# Substitutions in a nanobody against a Cysteiniphilum protein

The target is a nucleotidyltransferase domain-containing protein from Cysteiniphilum, possibly a single domain of it.

Target sequence: MLLRDKDHKLLVVLANNTIKTPCEIWVYGSRVDGSAHEASDLDLVIRSHDLKPLHTSELQAFKEAIQISNIPILVQVLDWARIPKVFHENILKRYAILKPLS

Starting nanobody (both chains numbered sequentially): QVQLQESGGGLVEAGGSLRLSCLGSGLTSRLVVIGWFRQAPGKEREFVASITVEIDTTNYADSVKGRFTISRDNAKNTVYLQMSSLKPEDTAVYYCAGWFAGIGAVWGQGTQVTVSS

Folding the sequences together gives this model.
Amino acid sequence: MLLRDKDHKLLVVLANNTIKTPCEIWVYGSRVDGSAHEASDLDLVIRSHDLKPLHTSELQAFKEAIQISNIPILVQVLDWARIPKVFHENILKRYAILKPLS
Amino acid sequence: QVQLQESGGGLVEAGGSLRLSCLGSGLTSRLVVIGWFRQAPGKEREFVASITVEIDTTNYADSVKGRFTISRDNAKNTVYLQMSSLKPEDTAVYYCAGWFAGIGAVWGQGTQVTVSS
């Protein structure tokens, strides 16, 4: 995936400090399909271990921490359990793991 | 709890320098990421600079890269914004904000920076 090592490490640190529910975080979209440039959005989806919806407070805490850090690209964050199944099918075609299950 | 207090603002001529300070008190050891934001009259608040504590990683808005430097002094529980080559466009109220584990986001009350031409 097209992502600087320092931005990858930053996102993992922020996720570990904000989302306490065991989860995996995937990258999808242009940064994994070869169509991205340096200013492209970073598209993330969070998958809880049981694939149930995260508490909105955890998702919001992650977004707030990202906002304060202001990683130099726009980070879009979705909850796998809260998006339509057609999006699951599209994401499953091509993704990379940002944060393994933990 | 945690409180953040900015200081060091003032009036400065274009091309000049200022150093802003953000002093933390309370449970500041829980700091995950801290940064500076600014808001000019009639504009939305915008990001300036940040530092993520665990990995000591900094980020800067494009408009300030090469002119501003964020740093922290852990012993003094203080985060700094060294501002150089100031422009009238840098005129704003500057806020520090941090995200603290178990607490969430905390914002200071702001310090005015005015850059005259």

All structures and binding effects here are computed rather than measured, and may be mistaken.

## Round 1

V32F and T52F introduce two aromatic rings. Val32 in CDR1 rests against the target's Asn17, and Thr52 in CDR2 against its Leu10.

Modelling indicates greatly impaired binding, with no reliable placement of the nanobody. Either ring may be too bulky to fit against this helix. The starting design remains the baseline.

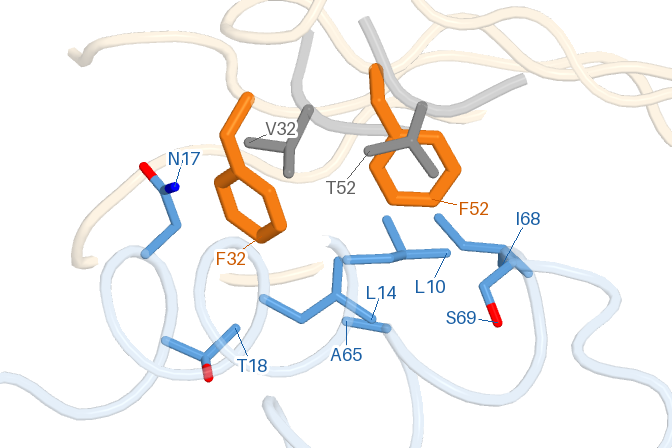
V32F and T52F near target Leu10 and Asn17, with old side chains in gray, new ones in orange and target residues in blue. Dashes in these pictures mark polar contacts in a single prediction; only those that persist from model to model count as bonds in the text.

## Round 2

S50D and N59R alter CDR2. Ser50 and Asn59 both hydrogen-bond to the backbone of the target's Ser69. Ser50 also packs against that residue, and Asn59 against the target's Asn70.

The variant is predicted to hold the target far less firmly and is dropped. No dependable complex emerges. Aspartate normally cannot donate a hydrogen bond as serine does, and arginine is much longer than asparagine, so either could disturb the fit.

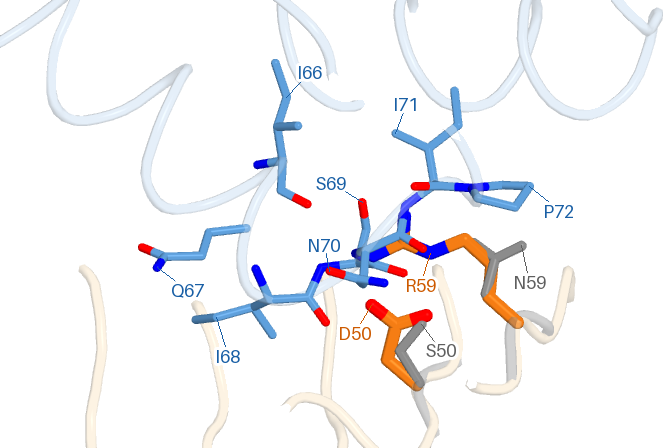
S50D and N59R beside target Ser69 and Asn70, with the variant laid onto the earlier pose.

## Round 3

S50D is now paired with I34L in CDR1. Ser50 bonds to the target's Ser69 backbone, while Ile34 only grazes its Ile68.

The predicted outcome is a large loss of affinity, with no trustworthy pose, so the baseline stands. Asp50 is common to this round and the previous one, which casts suspicion on a charge here, although it is never tested alone.

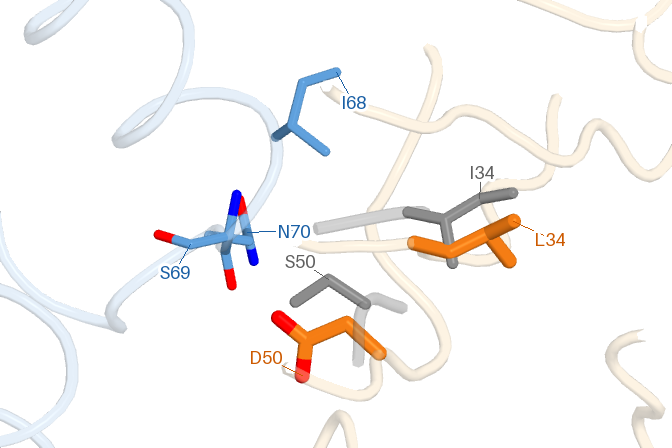
I34L and S50D near target Ile68, Ser69 and Asn70.

## Round 4

E54K reverses the charge of a CDR2 residue lying against the target's Val13. G98V adds a side chain in CDR3, where glycine skims the target's Ile68.

Computed recognition is much poorer than in the baseline, and the pair is discarded. The binding geometry is uncertain. Lysine might be repelled by the target's lysine-bearing helix, or valine might strain a backbone that needs glycine.

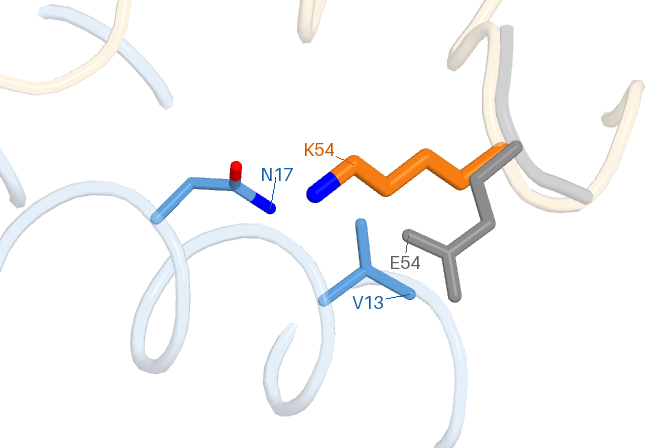
E54K beside target Val13 and Asn17, with the variant laid onto the earlier pose.

## Round 5

I34M and N59Q are conservative substitutions. Ile34 lies at the fringe of the target's Ile68, while Asn59 bonds to its Ser69 backbone and packs against its Asn70.

If both are made, binding is predicted to be better, and this becomes the baseline. Met34 still only brushes Ile68. Gln59 gives up the hydrogen bond for glancing contacts with target residues including Lys6, Leu10, Ser69 and Pro72.

Elsewhere, the nanobody's Arg30 gains a hydrogen bond to the target's Asn17, and its Val33 and Ala97 gain packing against the target's Ala65 and Ile68, respectively. The substituted residues' own contacts do not explain the gain, which may come from the nanobody settling differently.

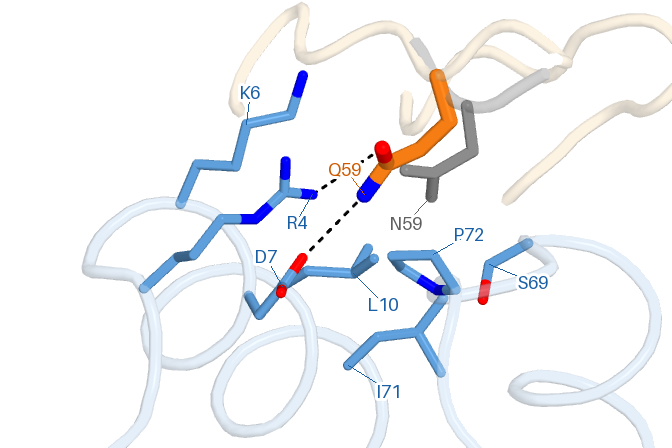
N59Q among target Lys6, Leu10, Ser69, Ile71 and Pro72.

## Round 6

T57D replaces a CDR2 threonine that rests on the target's Lys6. A105R replaces a CDR3 alanine in faint contact with its Glu64 and Ile68.

Modelled binding worsens sharply, and neither substitution is retained. Each new charge appears to have an opposite charge nearby on the target, yet no credible complex forms. Charge pairing alone is evidently a poor guide, and the result does not show which substitution is responsible.

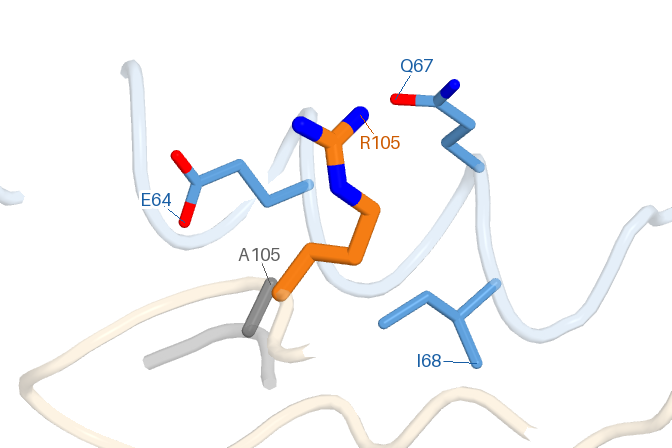
A105R near target Glu64, Gln67 and Ile68, with the variant laid onto the earlier pose.

## Round 7

Q59S shortens the glutamine that lightly touches target residues around Lys6 and Ser69. G98T enlarges the glycine at the edge of the target's Ile68.

The model gives severely impaired binding and no settled pose, leaving the baseline unchanged. Like valine in round 4, threonine branches at its beta carbon, so position 98 may lack the room or backbone freedom for such residues. Ser59 could also contribute.

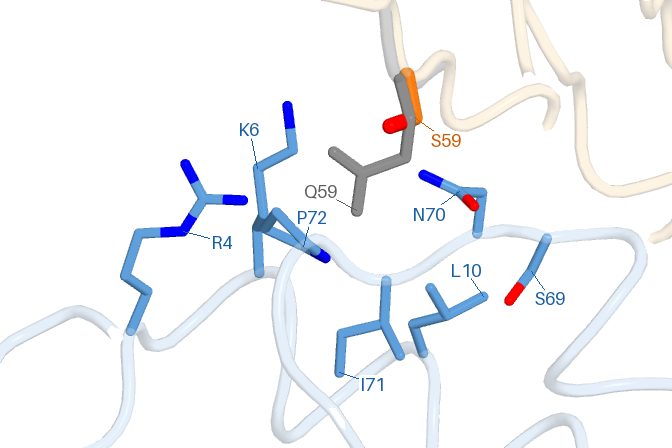
Q59S near target Lys6, Leu10, Ser69 and Asn70, with the variant laid onto the earlier pose.

## Round 8

W99L and A105R both alter CDR3. Trp99 covers the target's Thr18, Ala61, Glu64 and Ala65, while Ala105 scarcely reaches its Glu64 and Ile68.

With this pair, the nanobody is expected to hold the target more firmly, and both substitutions are carried forward. Leu99 keeps a smaller, nonpolar contact with the two alanines. Arg105 packs against Glu64 and Ile68, makes a hydrogen bond involving backbone with Glu64, and makes another with the target's Gln67. The nanobody loses the packing of Phe37 on Ile68 and the backbone bond from Thr58 to the target's Lys6.

Arginine's long stem and polar tip suit this mixed surface. Its different fate in round 6 could mean that Asp57 is harmful, or that Arg105 needs the space Trp99 vacates.

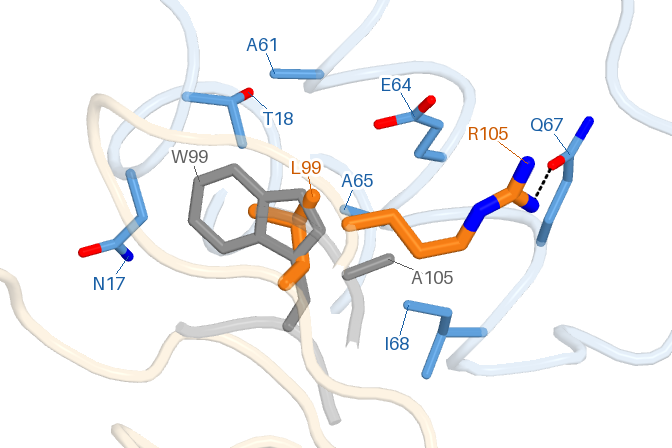
W99L and A105R against target Ala61, Glu64, Ala65, Gln67 and Ile68.

## Round 9

I55F replaces a CDR2 isoleucine seated on the target's Leu10 and Val13. L99R replaces the leucine on its Ala61 and Ala65.

The prediction is a steep loss of affinity, without a reliable complex, and the pair is set aside. Both sites are nonpolar, so plausible causes are a poorly fitting ring at 55 or an unsatisfied charge at 99.

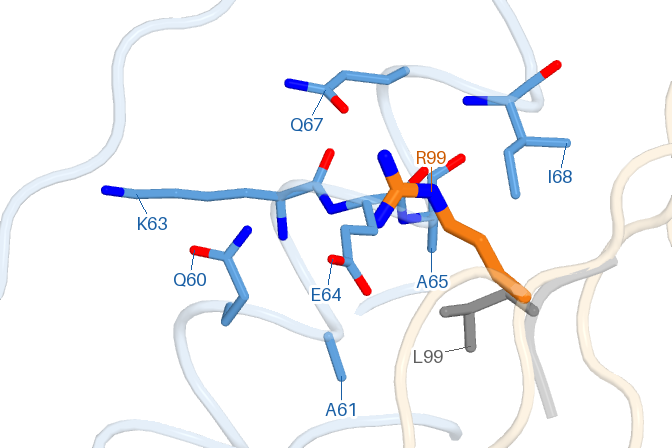
L99R near target Ala61, Glu64 and Ala65, with the variant laid onto the earlier pose.

## Round 10

T52D puts a carboxylate where threonine meets the target's Leu10. L99V shortens the side chain facing its Ala61 and Ala65.

Predicted recognition falls far below that of the baseline, which is retained. The model finds no convincing placement. Burying a charge against leucine is usually costly, and valine may not reach the alanines.

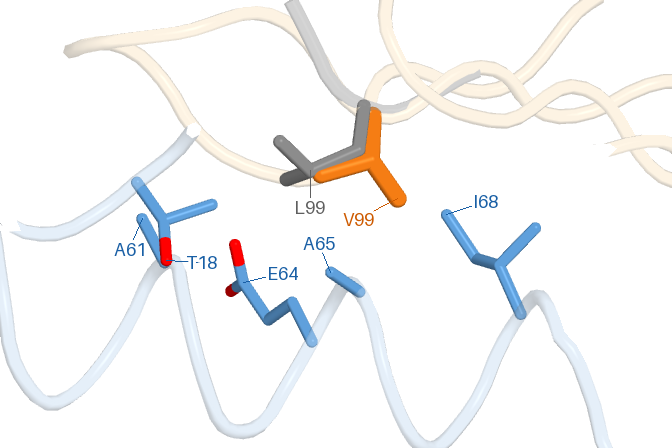
L99V near target Ala61 and Ala65, with the variant laid onto the earlier pose.

## Round 11

S50Y enlarges the serine bonded to the target's Ser69 backbone. T52S removes a methyl group from the threonine against its Leu10.

With both made, binding is likely to be far poorer, so neither is kept. The pose is again unresolved. Tyrosine probably cannot fit where serine approaches the backbone so closely, while Ser52 may give up useful packing.

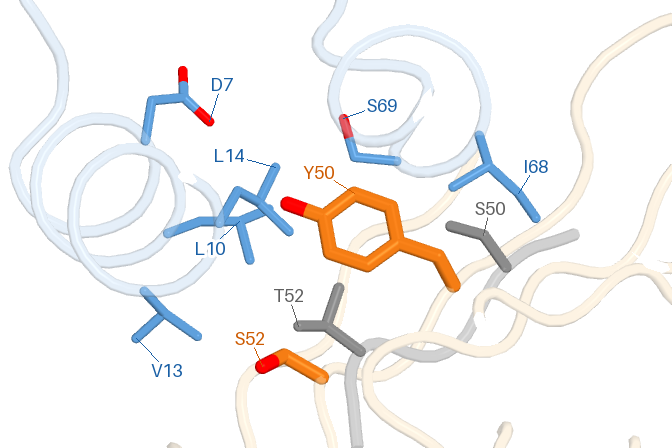
S50Y and T52S near target Leu10 and Ser69.

## Round 12

L99F restores an aromatic ring where leucine meets the target's Ala61 and Ala65. R105K replaces the arginine that engages its Glu64, Gln67 and Ile68.

Computed binding worsens, though less drastically than in round 11, and the baseline stays. Phe99 extends its contacts to the target's Thr18 and Glu64. Lys105 keeps the packing and the Gln67 bond but loses the backbone hydrogen bond with Glu64. The nanobody's Thr57 and Thr58 regain contact with the target's Lys6, while its Ala97 leaves Ile68.

Broader contact need not mean a better fit. The lost Glu64 bond and Ile68 packing may outweigh the additions.

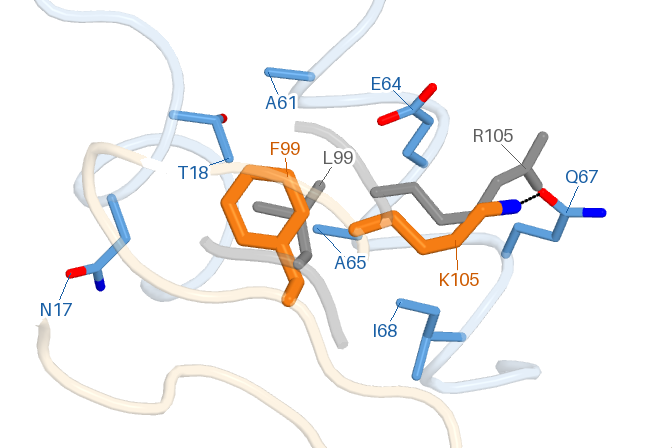
L99F and R105K against target Thr18, Ala61, Glu64, Ala65 and Gln67.

## Round 13

S50R places a long cation where serine bonds to the target's Ser69 backbone. L99I moves the branch point of the side chain on its Ala61 and Ala65.

Modelling points to heavily impaired binding with no dependable pose, and the variant is dropped. Aspartate, tyrosine and arginine at 50 now all accompany large predicted losses, suggesting a site for a small, neutral residue. Ile99, beta-branched like the earlier valine, may also fit poorly.

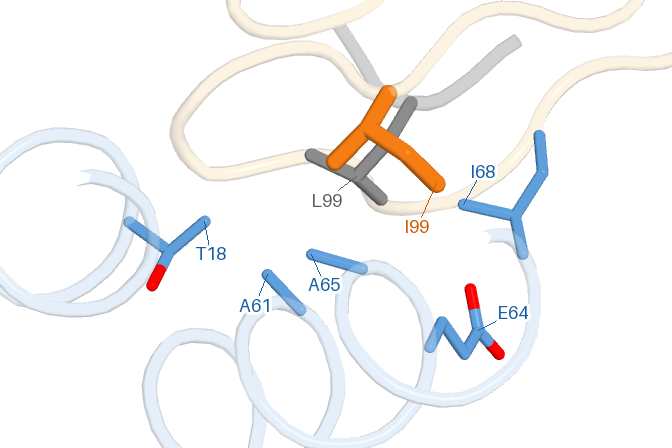
L99I near target Thr18, Ala61 and Ala65.

## Round 14

R30Y replaces the CDR1 arginine that hydrogen-bonds to the target's Asn17. T57Q lengthens a threonine now only just touching its Lys6.

The nanobody is predicted to grip the target more firmly, giving a new baseline. Tyr30 keeps a hydrogen bond to Asn17, packs against it, and adds a bond to the target's Lys20. Gln57 bonds to the Lys6 backbone, and the nanobody's Ile55 regains packing on the target's Lys9.

Tyrosine offers a flat surface and a hydroxyl, without a positive charge near Lys20. Glutamine has a reach and a donor group that the aspartate of round 6 lacks. Either or both may account for the gain.

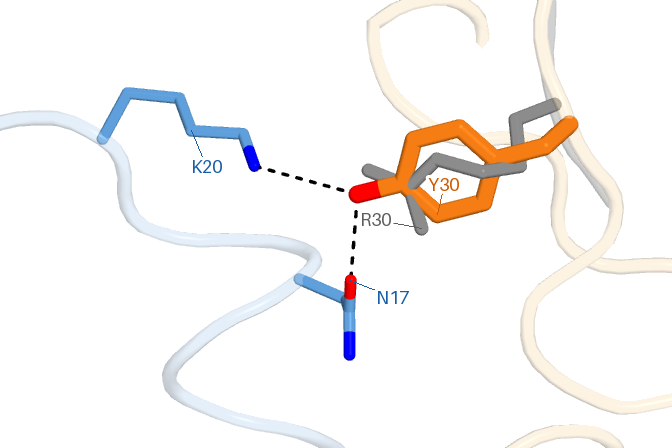
R30Y beside target Asn17 and Lys20.

## Round 15

A97R enlarges a CDR3 alanine in marginal contact with the target's Ile68. R105K replaces the arginine that binds its Glu64, Gln67 and Ile68, and that in this baseline also forms a salt bridge with Glu64.

The expected outcome is a large loss of affinity, so both are rejected. Arg97 packs against Ile68. Lys105 retains the salt bridge and packing with Glu64 but loses the backbone bond and its contacts with Gln67 and Ile68. The nanobody's Val33 also loses its packing on the target's Leu14.

Together with round 12, this suggests that positive charge alone is insufficient at 105, although Arg97 may crowd the interface too.

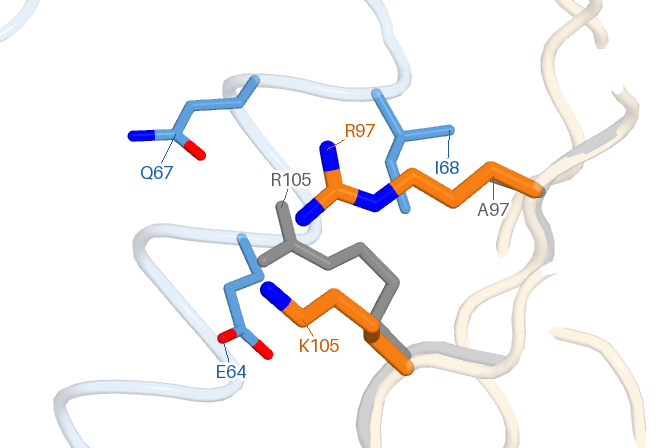
A97R and R105K near target Glu64, Gln67 and Ile68.

## Round 16

V33N makes polar a CDR1 valine nestled among the target's Leu14, Ala65, Ile68 and Ser69. Q59V replaces the glutamine that brushes its Leu10 and the stretch from Ser69 to Pro72.

Modelled recognition is far poorer than in the baseline, and the variant is not kept. The nanobody adopts a different pose, with Asn33 grazing the target's Gln67 and Val59 against its Glu64. An amide in a largely hydrophobic site could destabilize the original arrangement, though Val59 may share responsibility.

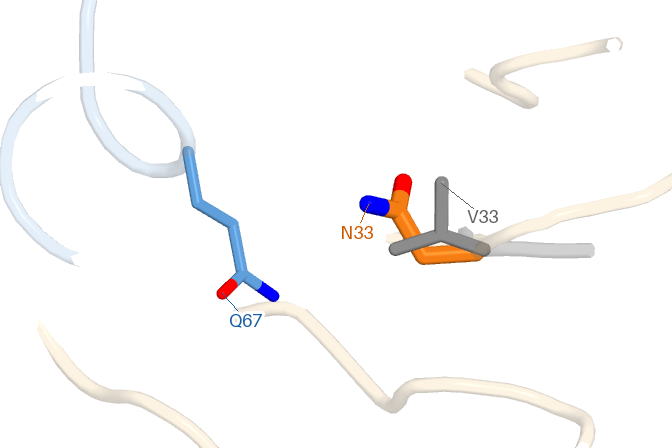
V33N near target Gln67, with the old binder laid onto the new pose.

## Round 17

G35F adds a ring in CDR1, where glycine lightly contacts the target's Ile68. T52F adds another where threonine packs on its Leu10.

If both are made, binding is expected to be much poorer, and the baseline stands. No reliable complex is obtained. Phe52 recurs from round 1, consistent with limited space there, and Phe35 could itself cause a clash.

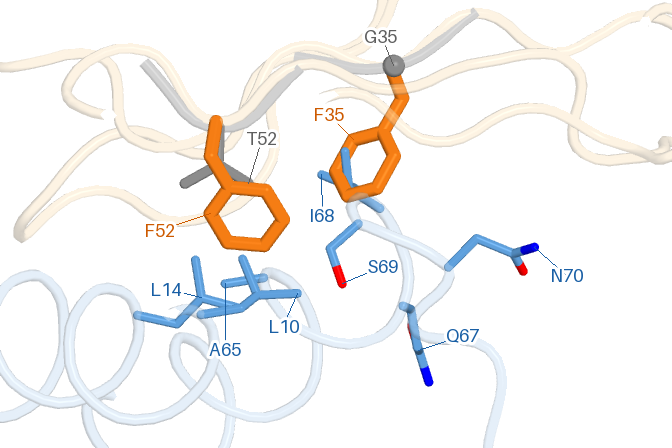
G35F and T52F near target Leu10 and Ile68, with the variant laid onto the earlier pose.

## The final design

The best design is that of round 14, carrying R30Y, I34M, T57Q, N59Q, W99L and A105R. It is predicted to bind far better than the starting nanobody, and its interface is modelled with confidence.

Final sequence: QVQLQESGGGLVEAGGSLRLSCLGSGLTSYLVVMGWFRQAPGKEREFVASITVEIDQTQYADSVKGRFTISRDNAKNTVYLQMSSLKPEDTAVYYCAGLFAGIGRVWGQGTQVTVSS

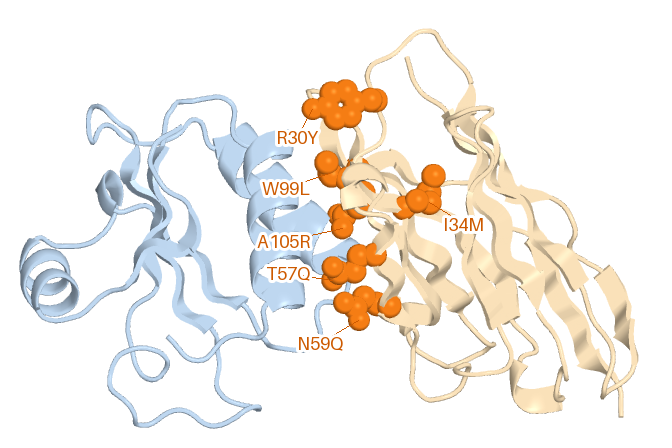
The final complex, with the target in pale blue, the nanobody in pale orange and side chains that differ from the start as orange spheres.

## What the target asks of a binder

The predictions favor compact side chains over the target's two helical surfaces. The nanobody's Val33 bridges them at Leu14, Ala65 and Ile68, and its Leu99 finally rests on Thr18 and Ala65. Its Thr52 and Ile55 cover the target's Leu10, and its Ser50 supplies a small hydroxyl to the target's Ser69 backbone. Supporting contacts come from the nanobody's Val32, Glu54 and Phe47, which meet the target's Asn17, Val13 and Asn70, respectively.

Around this core, the predictions favor longer side chains that form hydrogen bonds: Tyr30 for the target's Asn17 and Lys20, Gln57 for its Lys6 backbone, and Arg105 for its Glu64 and Gln67. Met34 and Gln59 belong to the favored combination despite their slight contacts.

The predictions disfavor charge or bulk at binder positions 50 and 52, replacing Gly35 or Gly98, a polar residue at 33, charge or beta branching at 99, and lysine in place of Arg105. Because every substitution is made as one of a pair, these preferences remain inferences, best supported where different pairs point the same way.